# A helical minibinder against a mitochondrial import inner membrane translocase subunit

Target sequence: MDPLRAQQLAAELEVEMMADMYNRMTQCCHRKCVPPHYKEAELSKGESVCLDRCVSKYLDIHERMGKKLTELSMQDEELMKRVQQSSGPA

Starting binder sequence: SKEEIKELKKELKELKKEAKKLAKEKGVDIEEILEEIDELYEDAEEELNKDKLEPDDEKAREFFRAWGLKQEILVFKRIIKELKEIN

This is the structural model for those sequences.
């Protein structure tokens, strides 16, 4: 397989999943912290604190998962080299 | 969603079986490598479960689980393609 093509597929997946995750996070935190009656009204101090806490938790999880996926990708590349060496004709 | 995760797990299971079968056909000893990949992704999923999420946040956990499964599927597809290219 073309290594550049494989990297492009993985990067495309990451971009799509990150965009989808941010949309889900925003919707979840908004439902949890902001009453459905308000749309562009002023946020109370309690609503603002709730949103900050909710968003911070999701961002922390996203950062941890992203680091893990990057570590996995590096280890996958090393293991793939072992697969390629095992399949060599020599 | 829970249904998406079930479908992804099925696909991954089939890809793992195909990779093992193809490796045997081609005489390539990579079974330990395949197990290492699977263990790495299981460890990542386990770390996600350590975070306390509220009940409404379970969809976020499912999303990350699906993301990890999709990434693992891509890795096994790469392995299968490499094995098929062996003469």
């Amino acid at each position: 397989m073309d290594p550049l093509r494989a990297q492009q597929l993985a990067a495309e997946l990451e971009v799509e999943m990150m965009a989808d995750m941010y949309n889900r996070m925003t919707q979840c935190c908004h439902r949890k912290c902001v009453p459905p009656h308000y749309k562009e009204a002023e946020l109370s101090k309690g609503e603002s604190v709730c949103l900050d806490r909710c968003v911070s938790k999701y961002l922390d999880i996203h950062e941890r998962m992203g680091k893990k996926l990057t570590e996995l990708s590096m280890q996958d590349e090393e293991l793939m080299k072992r697969v390629q060496q095992s399949s060599g004709p020599a | 969603s829970k249904e998406e995760i079930k479908e992804l797990k099925k696909e991954l299971k089939e890809l793992k079986k195909e990779a093992k079968k193809l490796a045997k056909e081609k005489g390539v000893d990579i079974e330990e490598i395949l197990e290492e990949i699977d263990e790495l992704y299981e460890d990542a999923e386990e770390e996600l479960n350590k975070d306390k999420l509220e009940p409404d946040d379970e969809k976020a956990r499912e999303f990350f689980r699906a993301w990890g499964l999709k990434q693992e599927i891509l890795v096994f597809k790469r392995i299968i393609k490499e094995l098929k290219e062996i003469n």

The target is a mitochondrial import inner membrane translocase subunit from jawed vertebrates, or possibly one domain of it, and the binder has 87 residues. Every structure and binding effect described here is computed, not measured.

The site runs along the target's helices. It offers a long nonpolar surface, including L13, M17, M21, I61, M65, L69, L72, L79, M80 and V83, bordered by charged residues such as R24, K32, K57, E77 and R82. The binder meets it mainly with its second and third helices and the loop between them.

## The third helix and its neighbors

The variant E82D shortens a glutamate near the end of the binder's third helix, where it rests against the target's Q84 and hydrogen-bonds to it. The swap is predicted to impair binding. No reliable bound structure emerges, so the new contacts are unknown. Since aspartate keeps the charge, the loss of reach is a plausible cause.

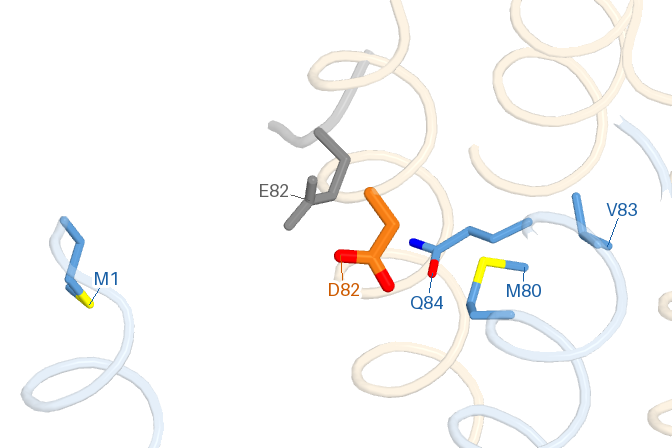
E82D beside the target's M1, M80, V83 and Q84, with the old side chain in gray, the new one in orange and target residues in blue. Dashes in these pictures mark polar contacts in a single prediction; the description keeps to bonds found in a majority of the models.

E36R and E82V replace that same glutamate and another on the second helix, which touches the target's L79 and forms a salt bridge with its R82. The pair comes out far behind the starting design in the prediction. The binder's placement is uncertain. An arginine facing the target's R82 could be repelled, and a valine side chain cannot hydrogen-bond, but the two effects cannot be separated.

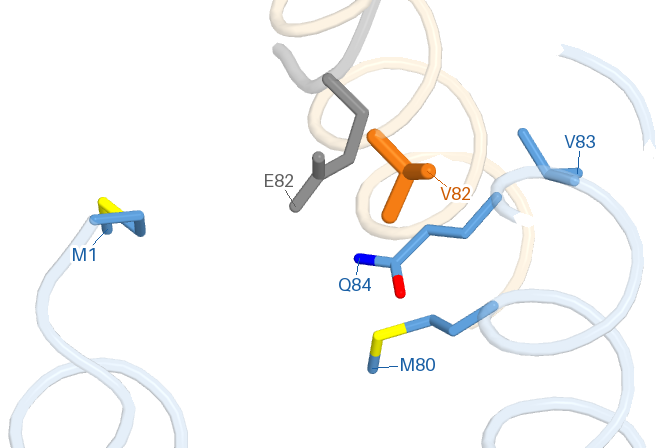
E82V with the target's M1, M80, V83 and Q84.

K70I changes a third-helix lysine that lies against the target's L13 and M17. This variant is a much poorer predicted binder, with no trustworthy model of the complex. Nonpolar neighbors might seem to suit isoleucine, but lysine's long, flexible chain can cover them while keeping its charge in water. A short, branched side chain may be unable to fill that role.

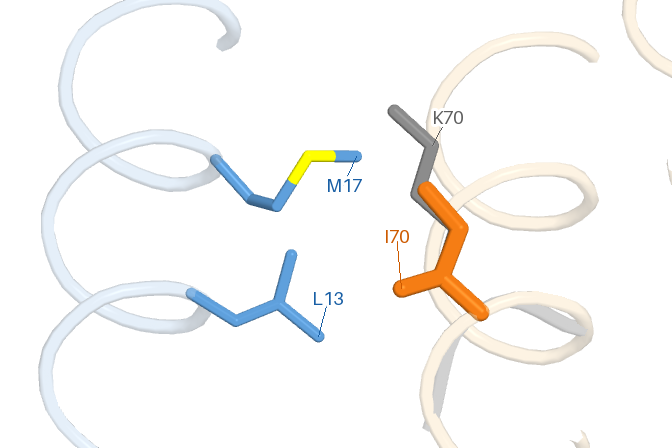
K70I, laid onto the earlier design's pose, near the target's L13 and M17.

Another variant combines I37S, E47D, F63V and E82K. In the running best, I37 touches the target's L79, E47 pairs with its K68, F63 sits against its M17, D20, M21 and R24, and E82 bonds to its Q84. The combination is predicted to bind far worse, and its bound arrangement is unresolved. Lost nonpolar bulk, a shorter acid and a reversed charge could each contribute.

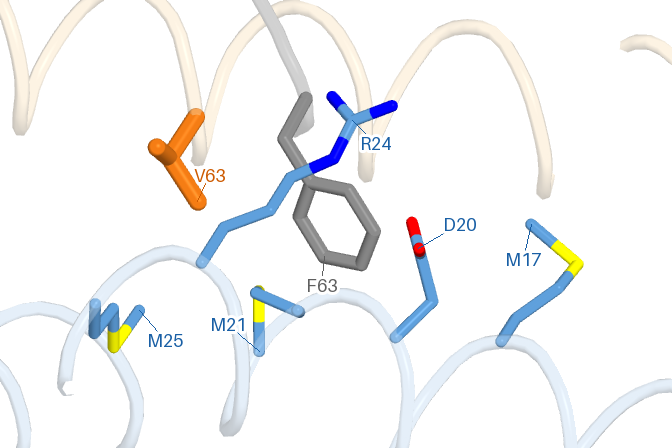
F63V among the target's M17, D20, M21, R24 and M25.

K59E reverses a charge near the start of the third helix, where the lysine has no consistent contact with the target. The swap is predicted to improve binding, and this variant becomes the running best. E59 forms salt bridges with the target's R24 and R31, and the binder's D57 gains one with the target's K57. An acid probably suits this basic patch better than another positive charge does.

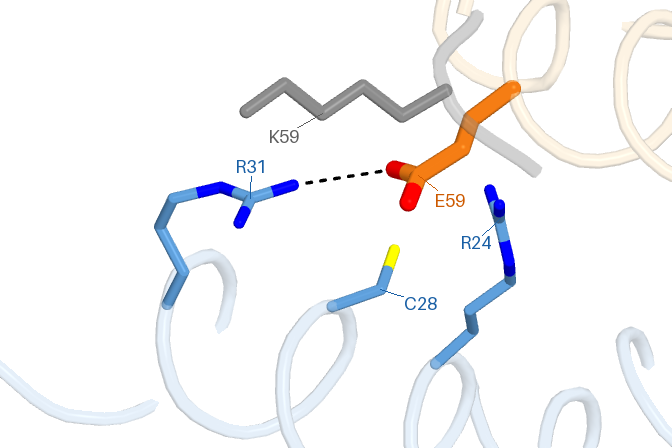
K59E with the target's R24, C28 and R31.

## The paired helices and their flanking loops

With E59 carried forward, I37L, V75S, E82Y and E85Y are tried together. I37 touches the target's L79 and V75 its D76, while E82 hydrogen-bonds to its Q84 and M1 backbone, and E85 only grazes its M1. The variant comes out far behind in the prediction. L37 keeps its contact, S75 hydrogen-bonds to the target's D76, and Y85 still only grazes M1. Y82 spreads over the target's M80, V83, Q84 and S87, bonding to S87 and the Q84 backbone, while the binder's I86 loses S87. These contacts do not readily explain so large a drop.

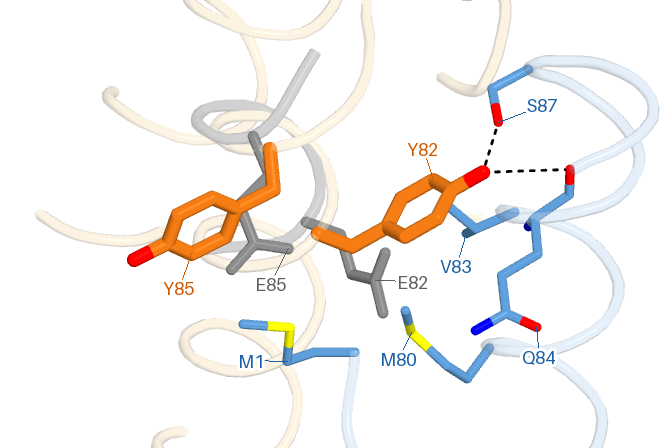
E82Y and E85Y near the target's M1, M80, V83, Q84 and S87.

I33M, E47K, Q71G and E82L alter both helices. I33 sits against the target's L79, R82 and V83, E47 pairs with its K68, Q71 bonds to its L69 backbone, and E82 bonds to its M1 and Q84. Predicted binding is much worse, and no dependable complex is obtained. Glycine may loosen the helix as well as remove a hydrogen bond, and K47 may repel the target's K68, though neither swap is isolated.

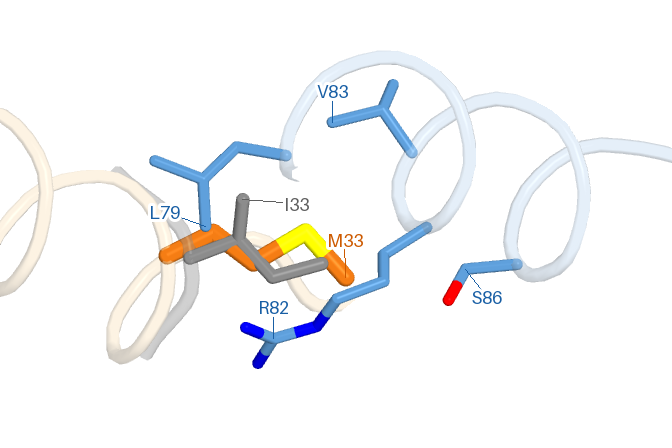
I33M, laid onto the earlier design's pose, with the target's L79, R82, V83 and S86.

V28K and D51E in the loops accompany F63M and W67Y on the third helix. V28 touches the target's S86 and S87, and D51 pairs with its R64 and touches its M65. F63 occupies the patch around the target's M21, and W67 meets its E14, M17 and L69. The variant comes out about level in the prediction and is not kept. K28 bonds to the target's S86 backbone, E51 retains R64, M63 reaches its H62, and Y67 hydrogen-bonds to its D20. The binder's E59 loses its salt bridges, so gains and losses may cancel.

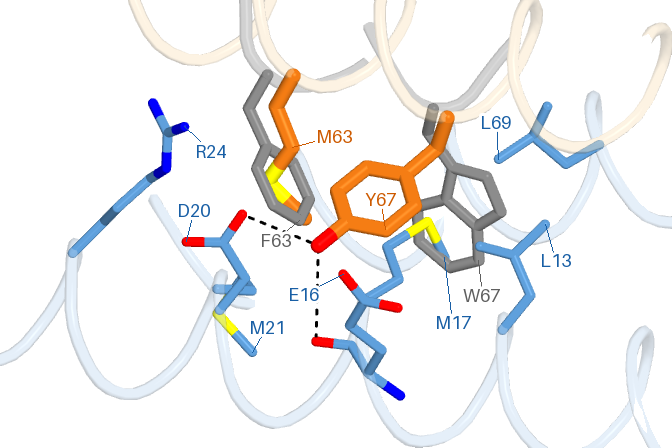
W67Y and F63M with the target's L13, E16, M17, D20, M21, R24 and L69.

D51I and V75I place isoleucine at the loop position that meets the target's R64 and M65, and at the helix position touching its D76. The result is a better predicted binder, and both swaps join the running best. I51 gives up the salt bridge but stays against the target's M65, while I75 reaches its M80 as well as D76. Elsewhere, the binder's R61 meets the target's M65, L74 shifts from the target's L13 to L9, and salt bridges to the target's K57 and R24, from E54 and E59, disappear. Better nonpolar coverage of the methionines may outweigh those losses, although neither swap can be credited alone.

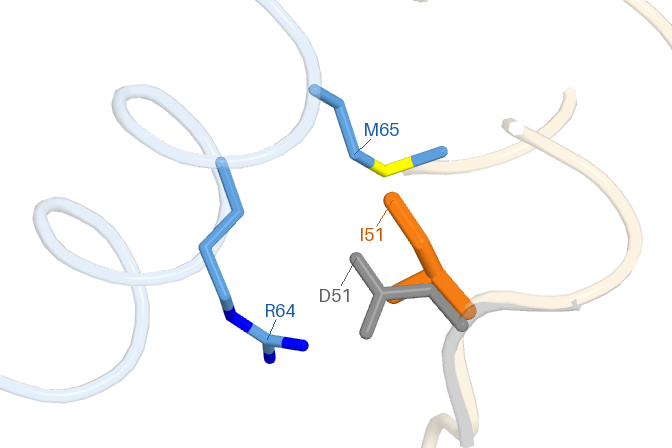
D51I beside the target's R64 and M65.

D29F, E36Q, L40K and E82D come next. D29 brushes the target's S86, E36 meets its L79 and R82, L40 rests on its Q75, and E82 now lies against its M80 and Q84. Together the swaps are predicted to impair binding greatly. F29 finds no lasting partner, K40 lies against the target's L72, and Q36 and D82 only skim its R82 and M80, respectively. Losing the salt bridge at binder position 36 may add to the cost of E82D seen earlier.

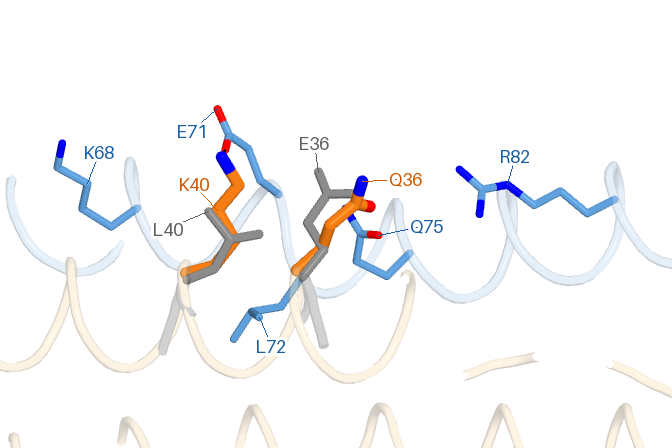
L40K and E36Q, with the old binder laid onto the new pose, near the target's K68, E71, L72, Q75 and R82.

## Around the aromatic center

A60I enlarges a third-helix alanine that only just reaches the target's I61. This variant is predicted to bind far worse. I60 does meet the target's Y58 and I61, and the binder's I51 and F64 also gain I61. Farther away, however, V28, I30 and A44 lose the target's S87, V83 and L72, respectively. With the surrounding side chains as they are, the added bulk may shift the binder and trade distant contacts for local ones.

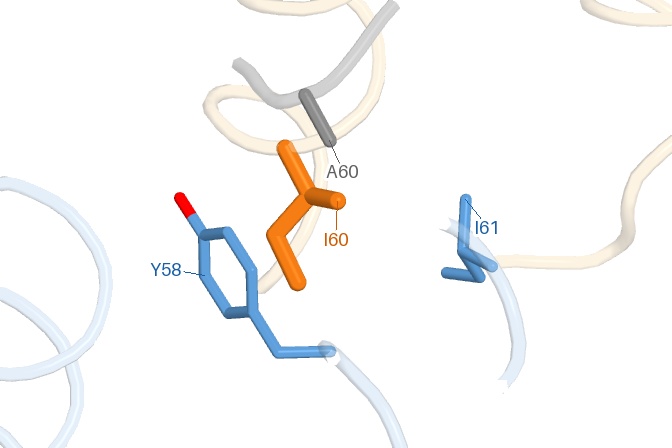
A60I with the target's Y58 and I61.

F63Y adds a hydroxyl to the binder ring that lies against the target's M17, D20, M21 and R24. It comes out behind in the prediction. Y63 keeps those neighbors and hydrogen-bonds to the M17 backbone, but I30, I37 and L74 lose the target's V83, L79 and L9. Accommodating the hydroxyl may disturb the fit by more than the new bond repays.

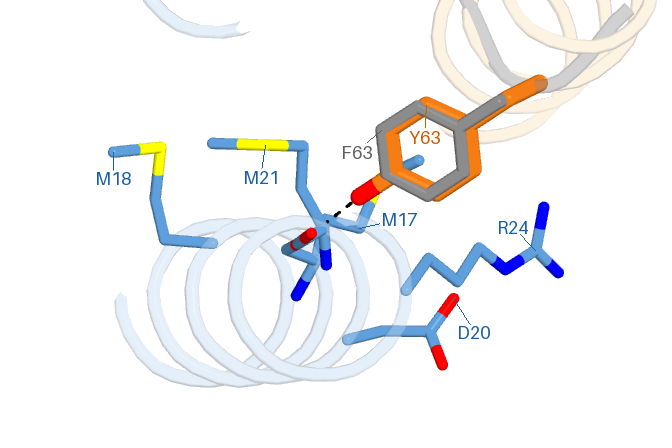
F63Y among the target's M17, M18, D20, M21 and R24.

E36S, A44D, L53I and F64N form another variant. E36 meets the target's L79 and R82, A44 its K68 and L72, L53 its I61, and F64 its H62, M65, G66 and L69. This is a far poorer predicted binder, and it cannot be placed on the target with confidence. Putting polar groups at binder positions 44 and 64, against a largely nonpolar surface, is one likely contributor.

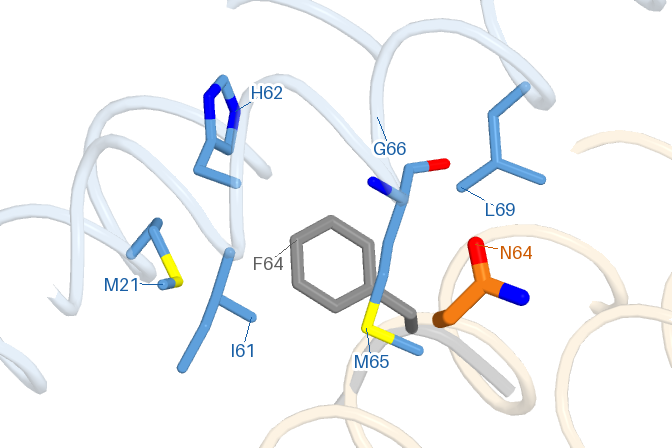
F64N, laid onto the earlier design's pose, with the target's M21, I61, H62, M65, G66 and L69.

## The ends of the interface and the helices between them

D29F and D57Q remove two binder aspartates. D29 grazes the target's S86, whereas D57 forms salt bridges with its K32 and K57 and touches its I61. The pair is predicted to bind worse. F29 again has no stable contact, Q57 keeps only the target's I61, and I30, I37 and A44 lose nonpolar contacts. Removing an acid from the basic patch is a reasonable explanation, though D29F may share the cost.

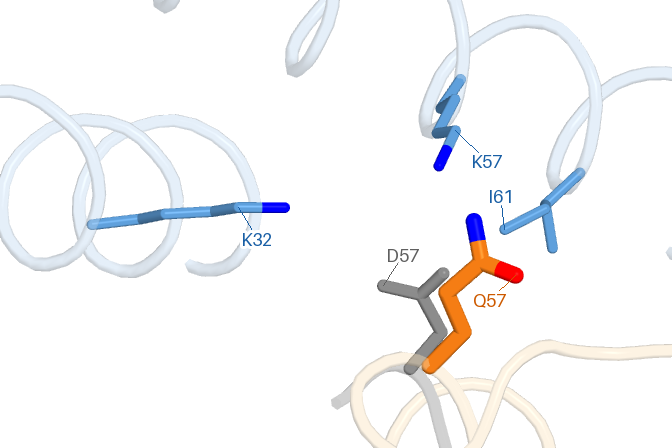
D57Q near the target's K32, K57 and I61.

E4R, I33W, A44Y and A60I span all three binder helices. E4 has no regular partner, I33 touches the target's L79, R82 and V83, A44 touches its K68 and L72, and A60 skims its I61. The variant comes out ahead in the prediction, and all four swaps pass into the running best.

W33 lies against the target's V83 and S86, Y44 covers its M65, K68, L69 and L72, and I60 meets its K57, Y58 and I61. R4 sits near the target's R24, a like charge with no evident benefit, and the binder's V28 and I30 lose contacts. Since A60I alone is strongly unfavorable, its companions either offset its cost or change how it fits. Larger rings on the second helix might maintain contact when the binder shifts, but no variant isolates them.

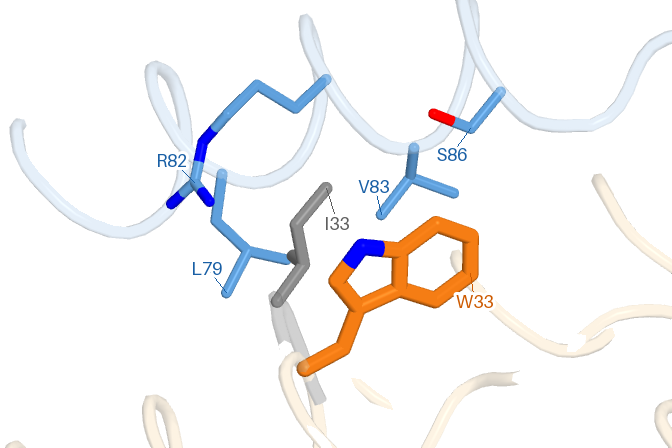
I33W with the target's L79, R82, V83 and S86.

R4L, K26E, E36D and D57R all change charged residues. R4 is near the target's R24, K26 has no persistent contact, E36 pairs with the target's R82, and D57 with its K32 and K57. The swaps are predicted to impair binding severely, leaving no reliable bound structure. Repulsion between R57 and the target's lysines is plausible, as is poorer reach from D36.

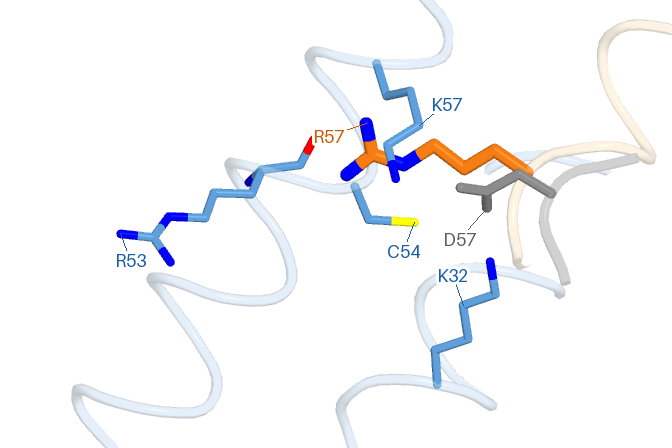
D57R, laid onto the earlier design's pose, near the target's K32, R53, C54 and K57.

## The whole interface

The best design overall carries E4R, I33W, A44Y, D51I, K59E, A60I and V75I. It is predicted to bind far better than the start, and its interface is modelled with confidence.

Final binder sequence: SKERIKELKKELKELKKEAKKLAKEKGVDIEEWLEEIDELYEDYEEELNKIKLEPDDEEIREFFRAWGLKQEILIFKRIIKELKEIN

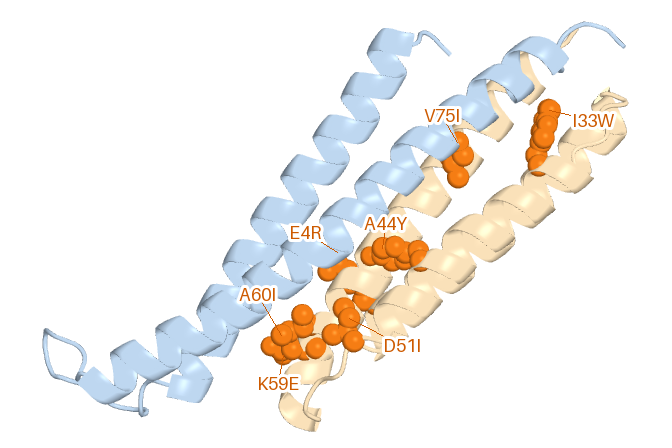
The whole final complex, with the target in pale blue, the binder in pale orange and side chains that differ from the start as orange spheres.

The predictions favor broad nonpolar coverage of the target's helices. The binder's F63, F64 and W67 form an aromatic center against the target's M17, M21, I61, M65 and L69. I51 and I75 extend the nonpolar surface and are supported as a pair. W33, Y44 and I60 are supported only as a group, together with R4.

Around that surface, the predictions favor acids facing the target's basic residues: D57 by its K32 and K57, E59 near its R24 and R31, and E36 by its R82. Of these, only E59 is tested alone, and its salt bridges do not persist in the final model, where it touches the target's C28. Long polar side chains are also preferred at binder positions 70 and 82. K70 covers the target's L13 and M17 and ends up paired with its E16, while E82 reaches its M1 and Q84.

The predictions argue against shortening E82, putting isoleucine at 70, adding a hydroxyl to F63, or introducing I60 on its own. Less directly, the combined swaps disfavor positive charge at binder positions 36, 47 and 57, and small polar residues at 44 and 64. A new local contact is best judged alongside what it changes along the rest of this long interface.